Student: The target is a DUF5640 domain-containing protein from Flavobacteriaceae, with this sequence: MNKTLILILTLLPLISFGQHLKYCESAKQVESYLSGQWRENNAESKTVYKYWFTKGKGHLSESEISENGEELIELEVQPFVEIIKYDGGFKIKFIYQYETWISELKYLNSSKLVLKRNGVETEFYKLYK

The starting binder is an antibody Fv: VH: QVQLQESGPGLVKPSETLSLTCTVSGFSLDVDTLHWVRQAPGKGLEWLGVIFSTGSTFYNTPFTSRLTISVDTSKNQFSLKLSSVTAADTAVYYCARVGDEGKIHWGQGTLVTVSS VL: EIVLTQSPDFQSVTPKEKVTITCRASQSVRNYLHWYQQKPDQSPKLLIKHANTLQSGIPSRFSGSGSGTDFTLTINSLEAEDAATYYCQQFYSRITTFGQGTKLEIK

A model of the two together, with the target as the first chain:
């Protein structure tokens, strides 16, 4: 894997998307865009993240892509998801049994998601199925 | 500073229902999950179940027919009811709260003895 | 049910020595594993979260390692106050389980 290419890609998206949350003014709009399946923009990641919302209750499931690439193996971990609106935008709270964390929603549209936690930004791309 | 306080009778007769309350207080009153864990005298920790802020519950397999965990959000009180108790249910019962950034706060525990 | 098996069950140790406690899961729990310390007549205290992350306020002589099925808690230079029972806990499954415990005593 070309380390130089990965660095360039990560820098470009950060610079390009620092202000692109323009279509999400409500938690319901965030729910709409977030719903669906996502992968981390990281070639080493095998995890597929699925979000869905039912009557304002958010859910996340994680699945791993099998070694032969033909199946998704759903993991038992299924946190609840909460969208928190604040003056500076939105945060996403993930509620696991023995852990919770909050990520800042840095970017979201129909195909791209960026979450920030502890100073680290993670980019995801949406899967079409 | 978050504080948890278990309360309830220390002695319960066999076949009756063990009933405990966990009251959560402190600066942050948001509770993402609340767990009940018990420890028989001289034994290890045994997880009983969890209630999420959404109201969903999950119970350990041996307890699914006897255990009810509930919440009264207006009082920040969580309840445990364990029906049809036997001497094997004698233990120290803990509530444990998980909140902001995965911080875990444990109550001090309360001993419940099941005896005639 | 995911069973966690700790080793050893009991160890008598000398201060300043390095102590290693293992936890083996019956199936992968990835890094969804916590370590707790419990002293007599006290509630458990979180030491290590997510297999290797030291909880705030815990002395740096404690460390955790491993992922999947094999995990290790290490105390690099044992102090007398570390005499306690130690538990691993997996929270990968909706049915959370604890290991049976490892009791450390000071010689």

How does it sit on the target?

Tutor: The structures and binding effects are all computed, with no experimental measurement behind them. Residues are numbered sequentially along each chain.

The target loop carrying Gln97 and Tyr98 lies between the antibody's chains. Heavy Thr33 and His35 hydrogen-bond to the Gln97 backbone, while heavy His35, Val98 and Ile104 and light Gln89, Phe91 and Thr96 surround Tyr98. On one flank, heavy Phe52 rests against target Phe80 and Ile95. On the other, light Tyr92 covers target Leu75 and Val77. This design is the first baseline, and any design that ranks higher takes over that role.

Student: What happens with heavy Phe52Glu?

Tutor: It is predicted to impair binding severely. The phenylalanine, in CDR-H2, lies against target Phe80, Ile95 and Gln97, and with glutamate there is no reliable model of the complex. Replacing a ring with a charge beside this largely nonpolar patch probably sacrifices packing and leaves the carboxylate poorly solvated.

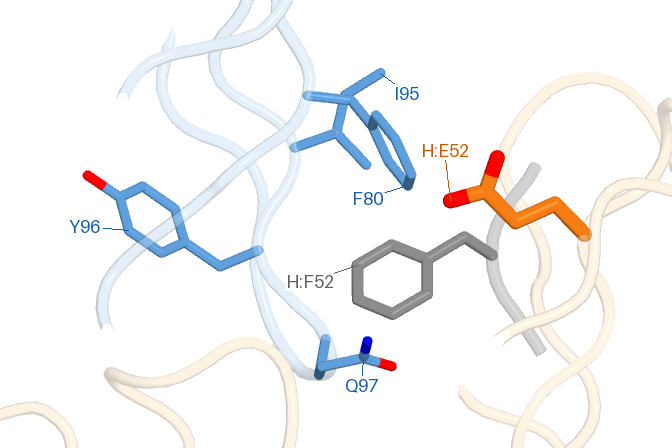
Heavy Phe52Glu, with the old side chain in gray, the new one in orange, and target Phe80, Ile95 and Gln97 in blue. Here and below, any dashes link polar atoms that lie close in one sampled model; the text goes by what most predictions agree on, which may be fewer bonds.

Student: And heavy Glu101Tyr, in CDR-H3?

Tutor: That design ranks lower than the baseline. The glutamate forms a salt bridge with target Arg117, which a neutral tyrosine cannot reproduce. That may be the cost, although the variant's placement is too uncertain to show what the ring does.

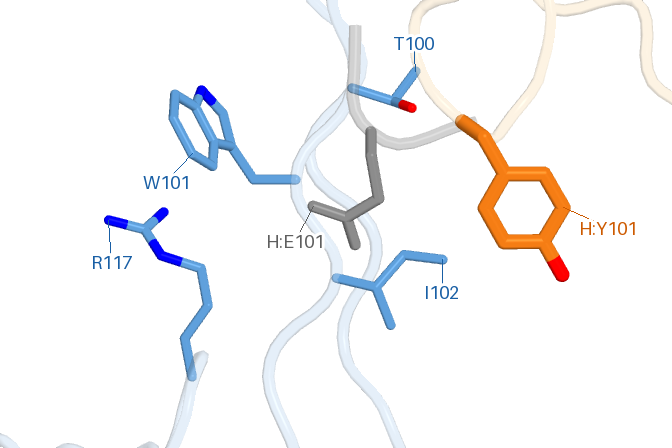
Heavy Glu101Tyr with target Thr100, Trp101 and Arg117.

Student: What does heavy Phe52Tyr do?

Tutor: Predicted binding is essentially unchanged, so the baseline stays. Tyrosine meets the same target residues as phenylalanine: Phe80, Ile95 and Gln97. Taken with the glutamate result, this suggests that the ring matters and an added hydroxyl is tolerated.

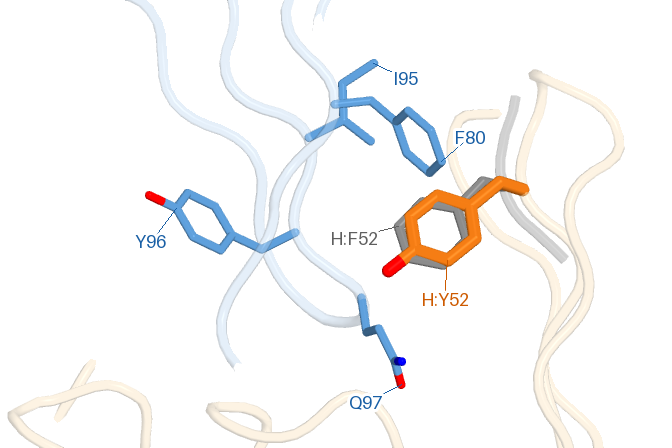
Heavy Phe52Tyr with target Phe80, Ile95 and Gln97.

Student: How about light Tyr92Trp?

Tutor: The substitution is computed to be unfavorable. This CDR-L3 tyrosine sits on target Leu75 and Val77, and the tryptophan design yields no dependable binding geometry. The bulkier indole may fit that surface poorly despite being aromatic.

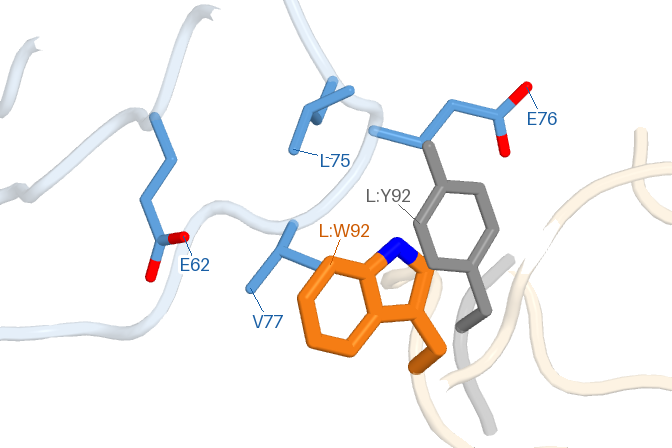
Light Tyr92Trp with target Leu75, Glu76 and Val77.

Student: What if heavy Val31Ile, Phe52Tyr and Thr54Ile come together?

Tutor: They are predicted to improve binding, and all three enter the baseline. Heavy Ile54 keeps threonine's contact with target Phe80 and also reaches Lys57, plausibly suiting the ring and the lysine's hydrocarbon stem. Heavy Tyr52 keeps its partners, and neither side chain at heavy 31 touches the target consistently.

Elsewhere, the light chain gains contacts with target Tyr96, Tyr98 and Glu99, while the salt bridge to target Arg117 disappears. Ile54 is a tempting explanation, but its effect is not isolated.

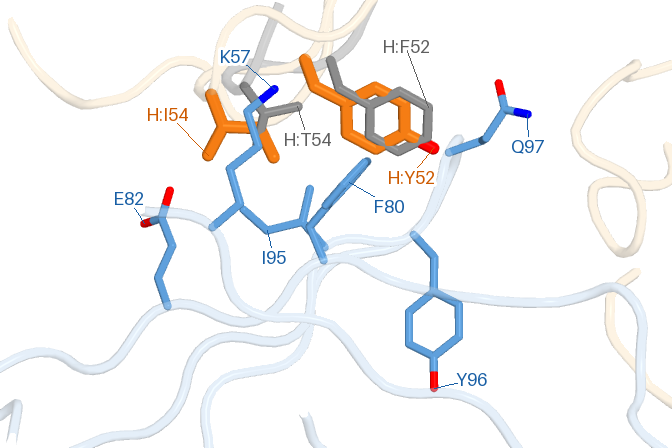
Heavy Phe52Tyr and Thr54Ile with target Lys57, Phe80, Ile95 and Gln97.

Student: What comes of light Asn52Ser?

Tutor: It ranks about level with the baseline and is not kept. Neither residue at this CDR-L2 position makes a lasting target contact, which probably explains the indifference.

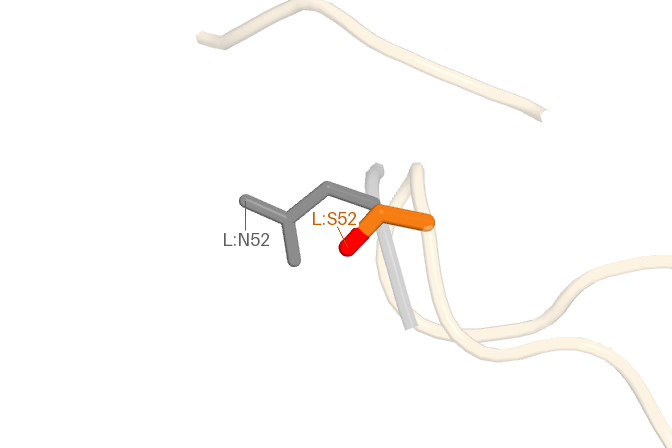
Light Asn52Ser, with no target residue near enough to be drawn.

Student: And heavy Gly102Lys?

Tutor: Its computed effect is neutral, so glycine stays. The glycine's backbone hydrogen-bonds to that of target Thr100, whereas lysine leans on target Trp101. Heavy Trp47 and light His34 also lose contacts with target Tyr98. The gain and losses may roughly cancel.

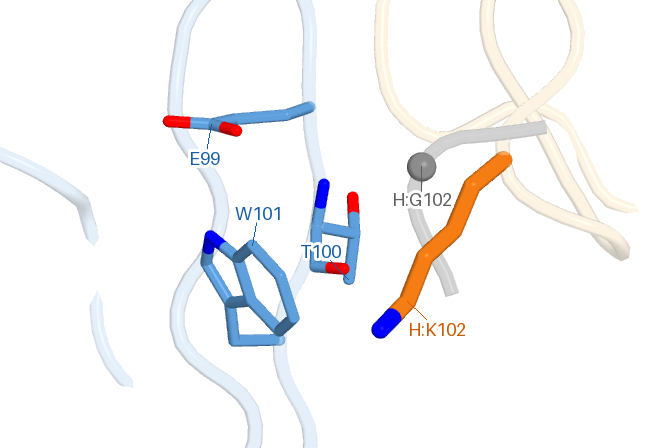
Heavy Gly102Lys with target Glu99, Thr100 and Trp101.

Student: How does light Ser93Thr fare?

Tutor: It ranks higher and becomes the baseline. Serine hydrogen-bonds to target Glu76 and, through its backbone, to Gln97; threonine instead packs against Glu76. Heavy Tyr52 gains a hydrogen bond to target Gln97, and the heavy Gly99 backbone gains one to Thr100, though some contacts with target Tyr96 and Tyr98 go. The extra methyl group may improve the local fit or steady CDR-L3.

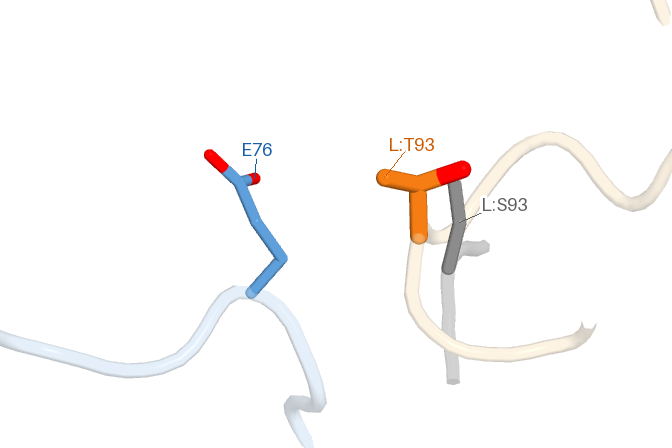
Light Ser93Thr with target Glu76.

Student: What about its neighbor, with light Tyr92Asn?

Tutor: That is predicted to impair binding. In this baseline, the tyrosine lies against target Leu75 and Glu76, hydrogen-bonds to the Glu76 backbone, and pairs backbone to backbone with Val77. Asparagine only grazes Glu76 and Val77, and light Tyr32 loses Val77 too. New contacts, including a salt bridge from light Arg30 to target Glu62, apparently cannot make up for the missing ring.

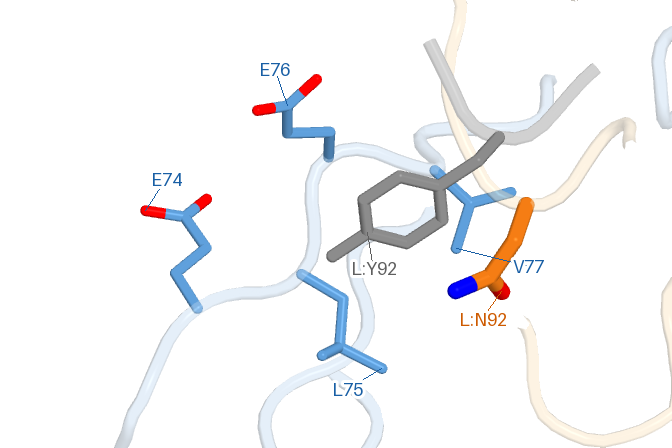
Light Tyr92Asn with target Leu75, Glu76 and Val77.

Student: Suppose heavy Ile54Val and Gly102Glu are combined with light Thr96Arg.

Tutor: The design ranks far lower. In the baseline, heavy Ile54 contacts target Lys57 and Phe80, heavy Gly102 skims target residues 98 to 100, and light Thr96 hydrogen-bonds to target Gln97 while touching Tyr98. The variant cannot be placed with confidence. A long, charged arginine could crowd the pocket around Tyr98, but the blame cannot be assigned to one substitution.

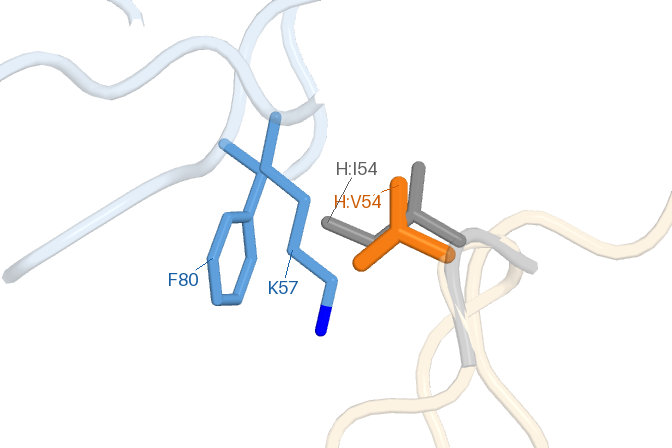
Heavy Ile54Val, laid onto the earlier design's pose, with target Lys57 and Phe80.

Student: What is the result of heavy His35Trp and Ile54Trp with light Tyr92Trp?

Tutor: The combination is computed to be unfavorable. Heavy Trp35 keeps the bond to the target Gln97 backbone but lacks histidine's hydrogen bond to Tyr98. Heavy Trp54 adds target Ile95 to its contacts. Light Trp92 retains only target Leu75, giving up the bonds to Glu76 and Val77. The salt bridge to target Arg117 returns, but heavy Thr33 and Tyr52 lose their bonds to Gln97. Added bulk seems a poor trade for these hydrogen bonds, though the individual effects are unresolved.

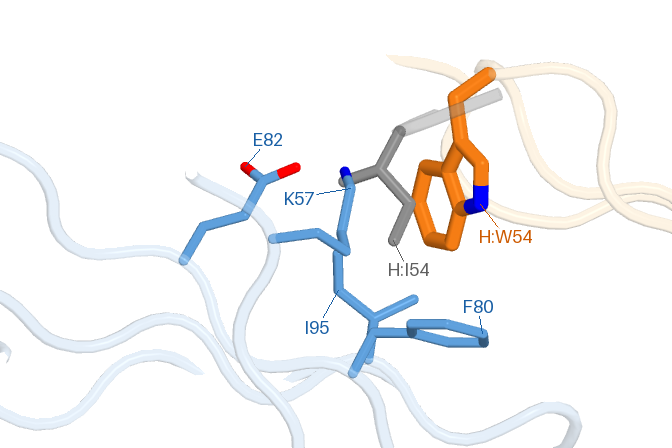
Heavy Ile54Trp with target Lys57, Phe80 and Ile95.

Student: And light Tyr92Met?

Tutor: Methionine ranks lower as well. It merely brushes target Leu75, Glu76 and Val77, where tyrosine packs and hydrogen-bonds, and light Arg30 loses its contact with Leu75. Since tryptophan, asparagine and methionine all fall short, this site seems to prefer tyrosine's particular shape over size, polarity or hydrophobicity alone.

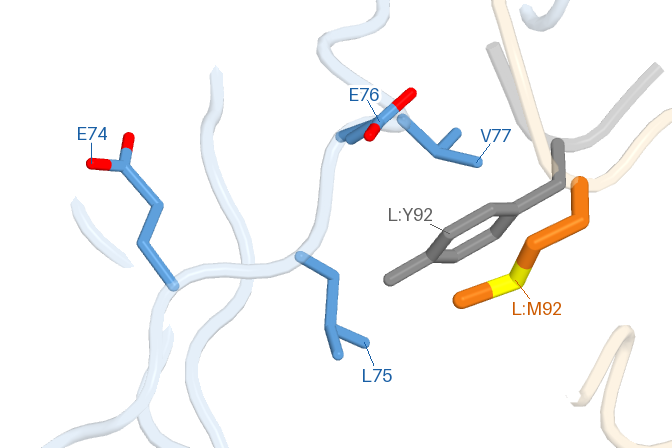
Light Tyr92Met with target Leu75, Glu76 and Val77.

Student: What does heavy Asp32Gly do in CDR-H1?

Tutor: It is computed to be favorable and is carried forward. The aspartate forms a salt bridge with target Lys93 in the starting design, but in this baseline it hardly reaches Lys93, Ile95 or Thr100, and glycine is no different. Hydrogen bonds from heavy Gly99 to target Thr100 and from light His50 to target Glu99 are lost, so the contacts do not explain the gain.

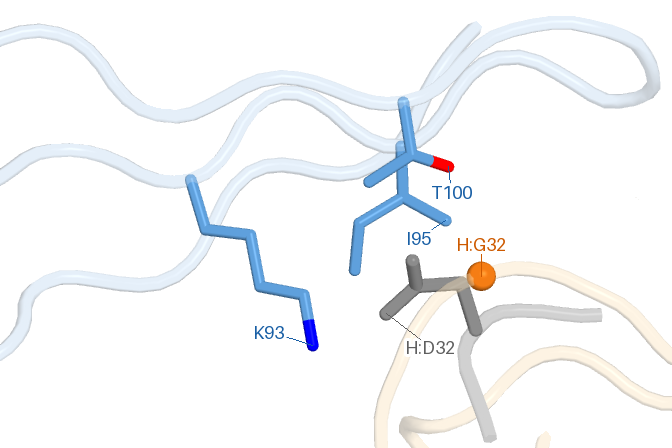
Heavy Asp32Gly with target Lys93, Ile95 and Thr100.

Student: How about heavy Ile54Val and Asp100Glu with light Arg94Lys?

Tutor: Predicted binding hardly moves, and the baseline is retained. Heavy Val54 keeps target Phe80 but loses Lys57. Light Lys94 keeps the backbone bond to target Gln97 but lacks arginine's bonds to Gln78. In return, the backbone of heavy Glu100 bonds to target Thr100, which aspartate only skims, and heavy Ile31 gains packing on target Lys93, Thr100 and Ile102. These changes may offset one another.

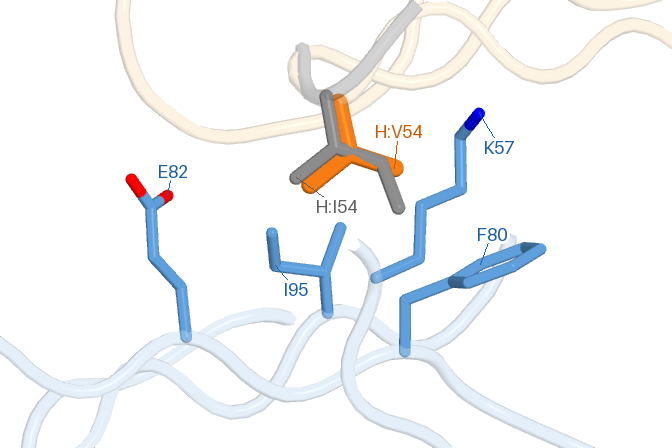
Heavy Ile54Val with target Lys57, Phe80 and Ile95.

Student: What happens with heavy His35Phe, Phe58Tyr and Gly99His?

Tutor: Together they are predicted to impair binding greatly. Heavy Phe35 still touches target Tyr98, but it has no ring nitrogens, and the hydrogen bonds to Tyr98 and the Gln97 backbone vanish. Heavy Thr33 lets go of Gln97 too. Heavy Tyr58 stays on target Phe80, and heavy 99 remains marginal. The disrupted polar network is the likeliest cause, although His35Phe is not examined alone.

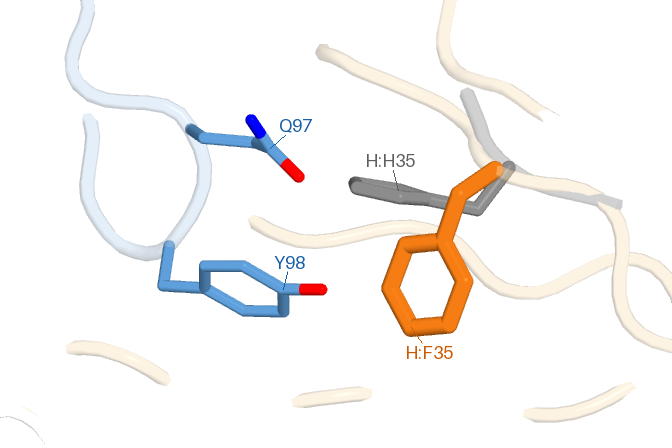
Heavy His35Phe with target Gln97 and Tyr98.

Student: And heavy Ser53Trp?

Tutor: It is computed to be strongly unfavorable. Serine sits at the fringe of target Lys93 and Ile95, and tryptophan finds no stable contact. Across the interface, light Tyr92 loses its bonds to target Glu76 and Val77, suggesting that the large ring shifts how the whole antibody sits.

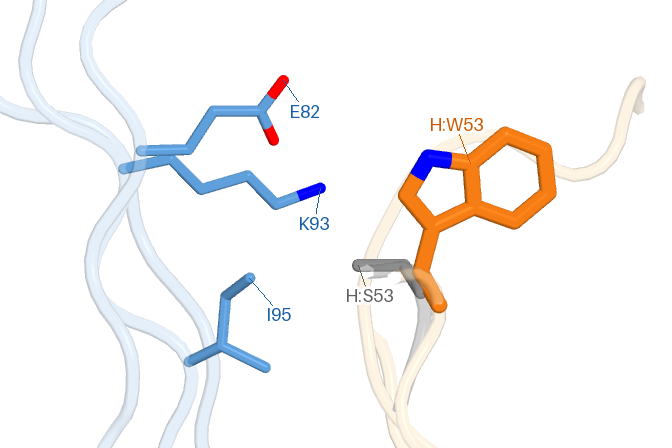
Heavy Ser53Trp with target Glu82, Lys93 and Ile95.

Student: What about going back to serine with light Thr93Ser?

Tutor: The reversal ranks lower, so threonine stays. Its packing against target Glu76 dwindles to glancing contact with Glu76 and Gln97, and light Tyr92 loses its backbone bond to target Val77. This supports the idea that the methyl group helps position the loop.

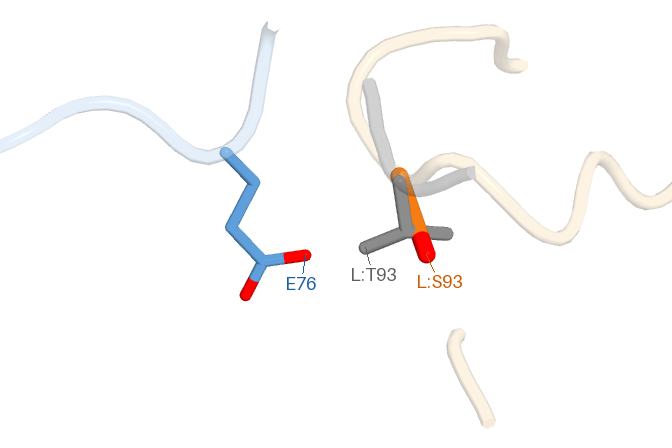
Light Thr93Ser with target Glu76.

Student: Which design ranks highest overall?

Tutor: The one carrying heavy Val31Ile, Asp32Gly, Phe52Tyr and Thr54Ile with light Ser93Thr. It ranks far higher than the start, and its interface is predicted with confidence.

Its sequence is: VH: QVQLQESGPGLVKPSETLSLTCTVSGFSLDIGTLHWVRQAPGKGLEWLGVIYSIGSTFYNTPFTSRLTISVDTSKNQFSLKLSSVTAADTAVYYCARVGDEGKIHWGQGTLVTVSS VL: EIVLTQSPDFQSVTPKEKVTITCRASQSVRNYLHWYQQKPDQSPKLLIKHANTLQSGIPSRFSGSGSGTDFTLTINSLEAEDAATYYCQQFYTRITTFGQGTKLEIK

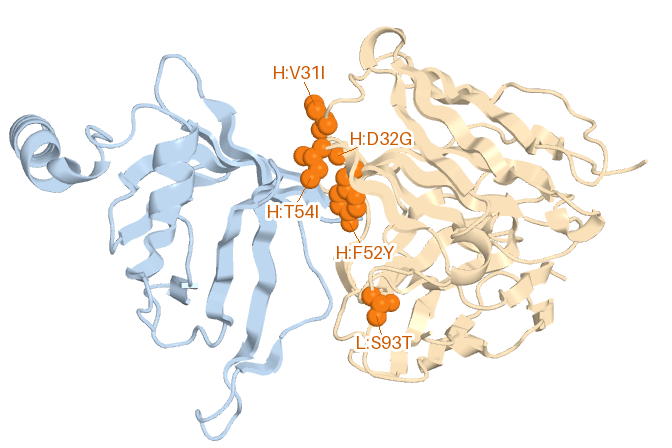
The whole final complex, with the target in pale blue, the binder in pale orange, and side chains that differ from the start as orange spheres.

Student: So what does this target want from a binder?

Tutor: The predictions favor a pocket that both packs and hydrogen-bonds around target Gln97 and Tyr98. Heavy Thr33 and His35 and light Gln89 supply the polar groups, and heavy Val98 and Ile104 and light Phe91 and Thr96 line the walls. Around target Phe80 and Ile95, they favor phenylalanine or tyrosine at heavy 52, with isoleucine at heavy 54 supported only as part of a combination. Along target Leu75 to Val77, they favor tyrosine at light 92 and threonine at light 93. Glycine is preferred to aspartate at heavy 32, for unclear reasons.

They argue against glutamate at heavy 52, tryptophan at heavy 53, tyrosine at heavy 101 and replacing light Tyr92. Combinations that put a larger ring at heavy 35 or arginine at light 96 also rank lower, so that central pocket appears best left as it is.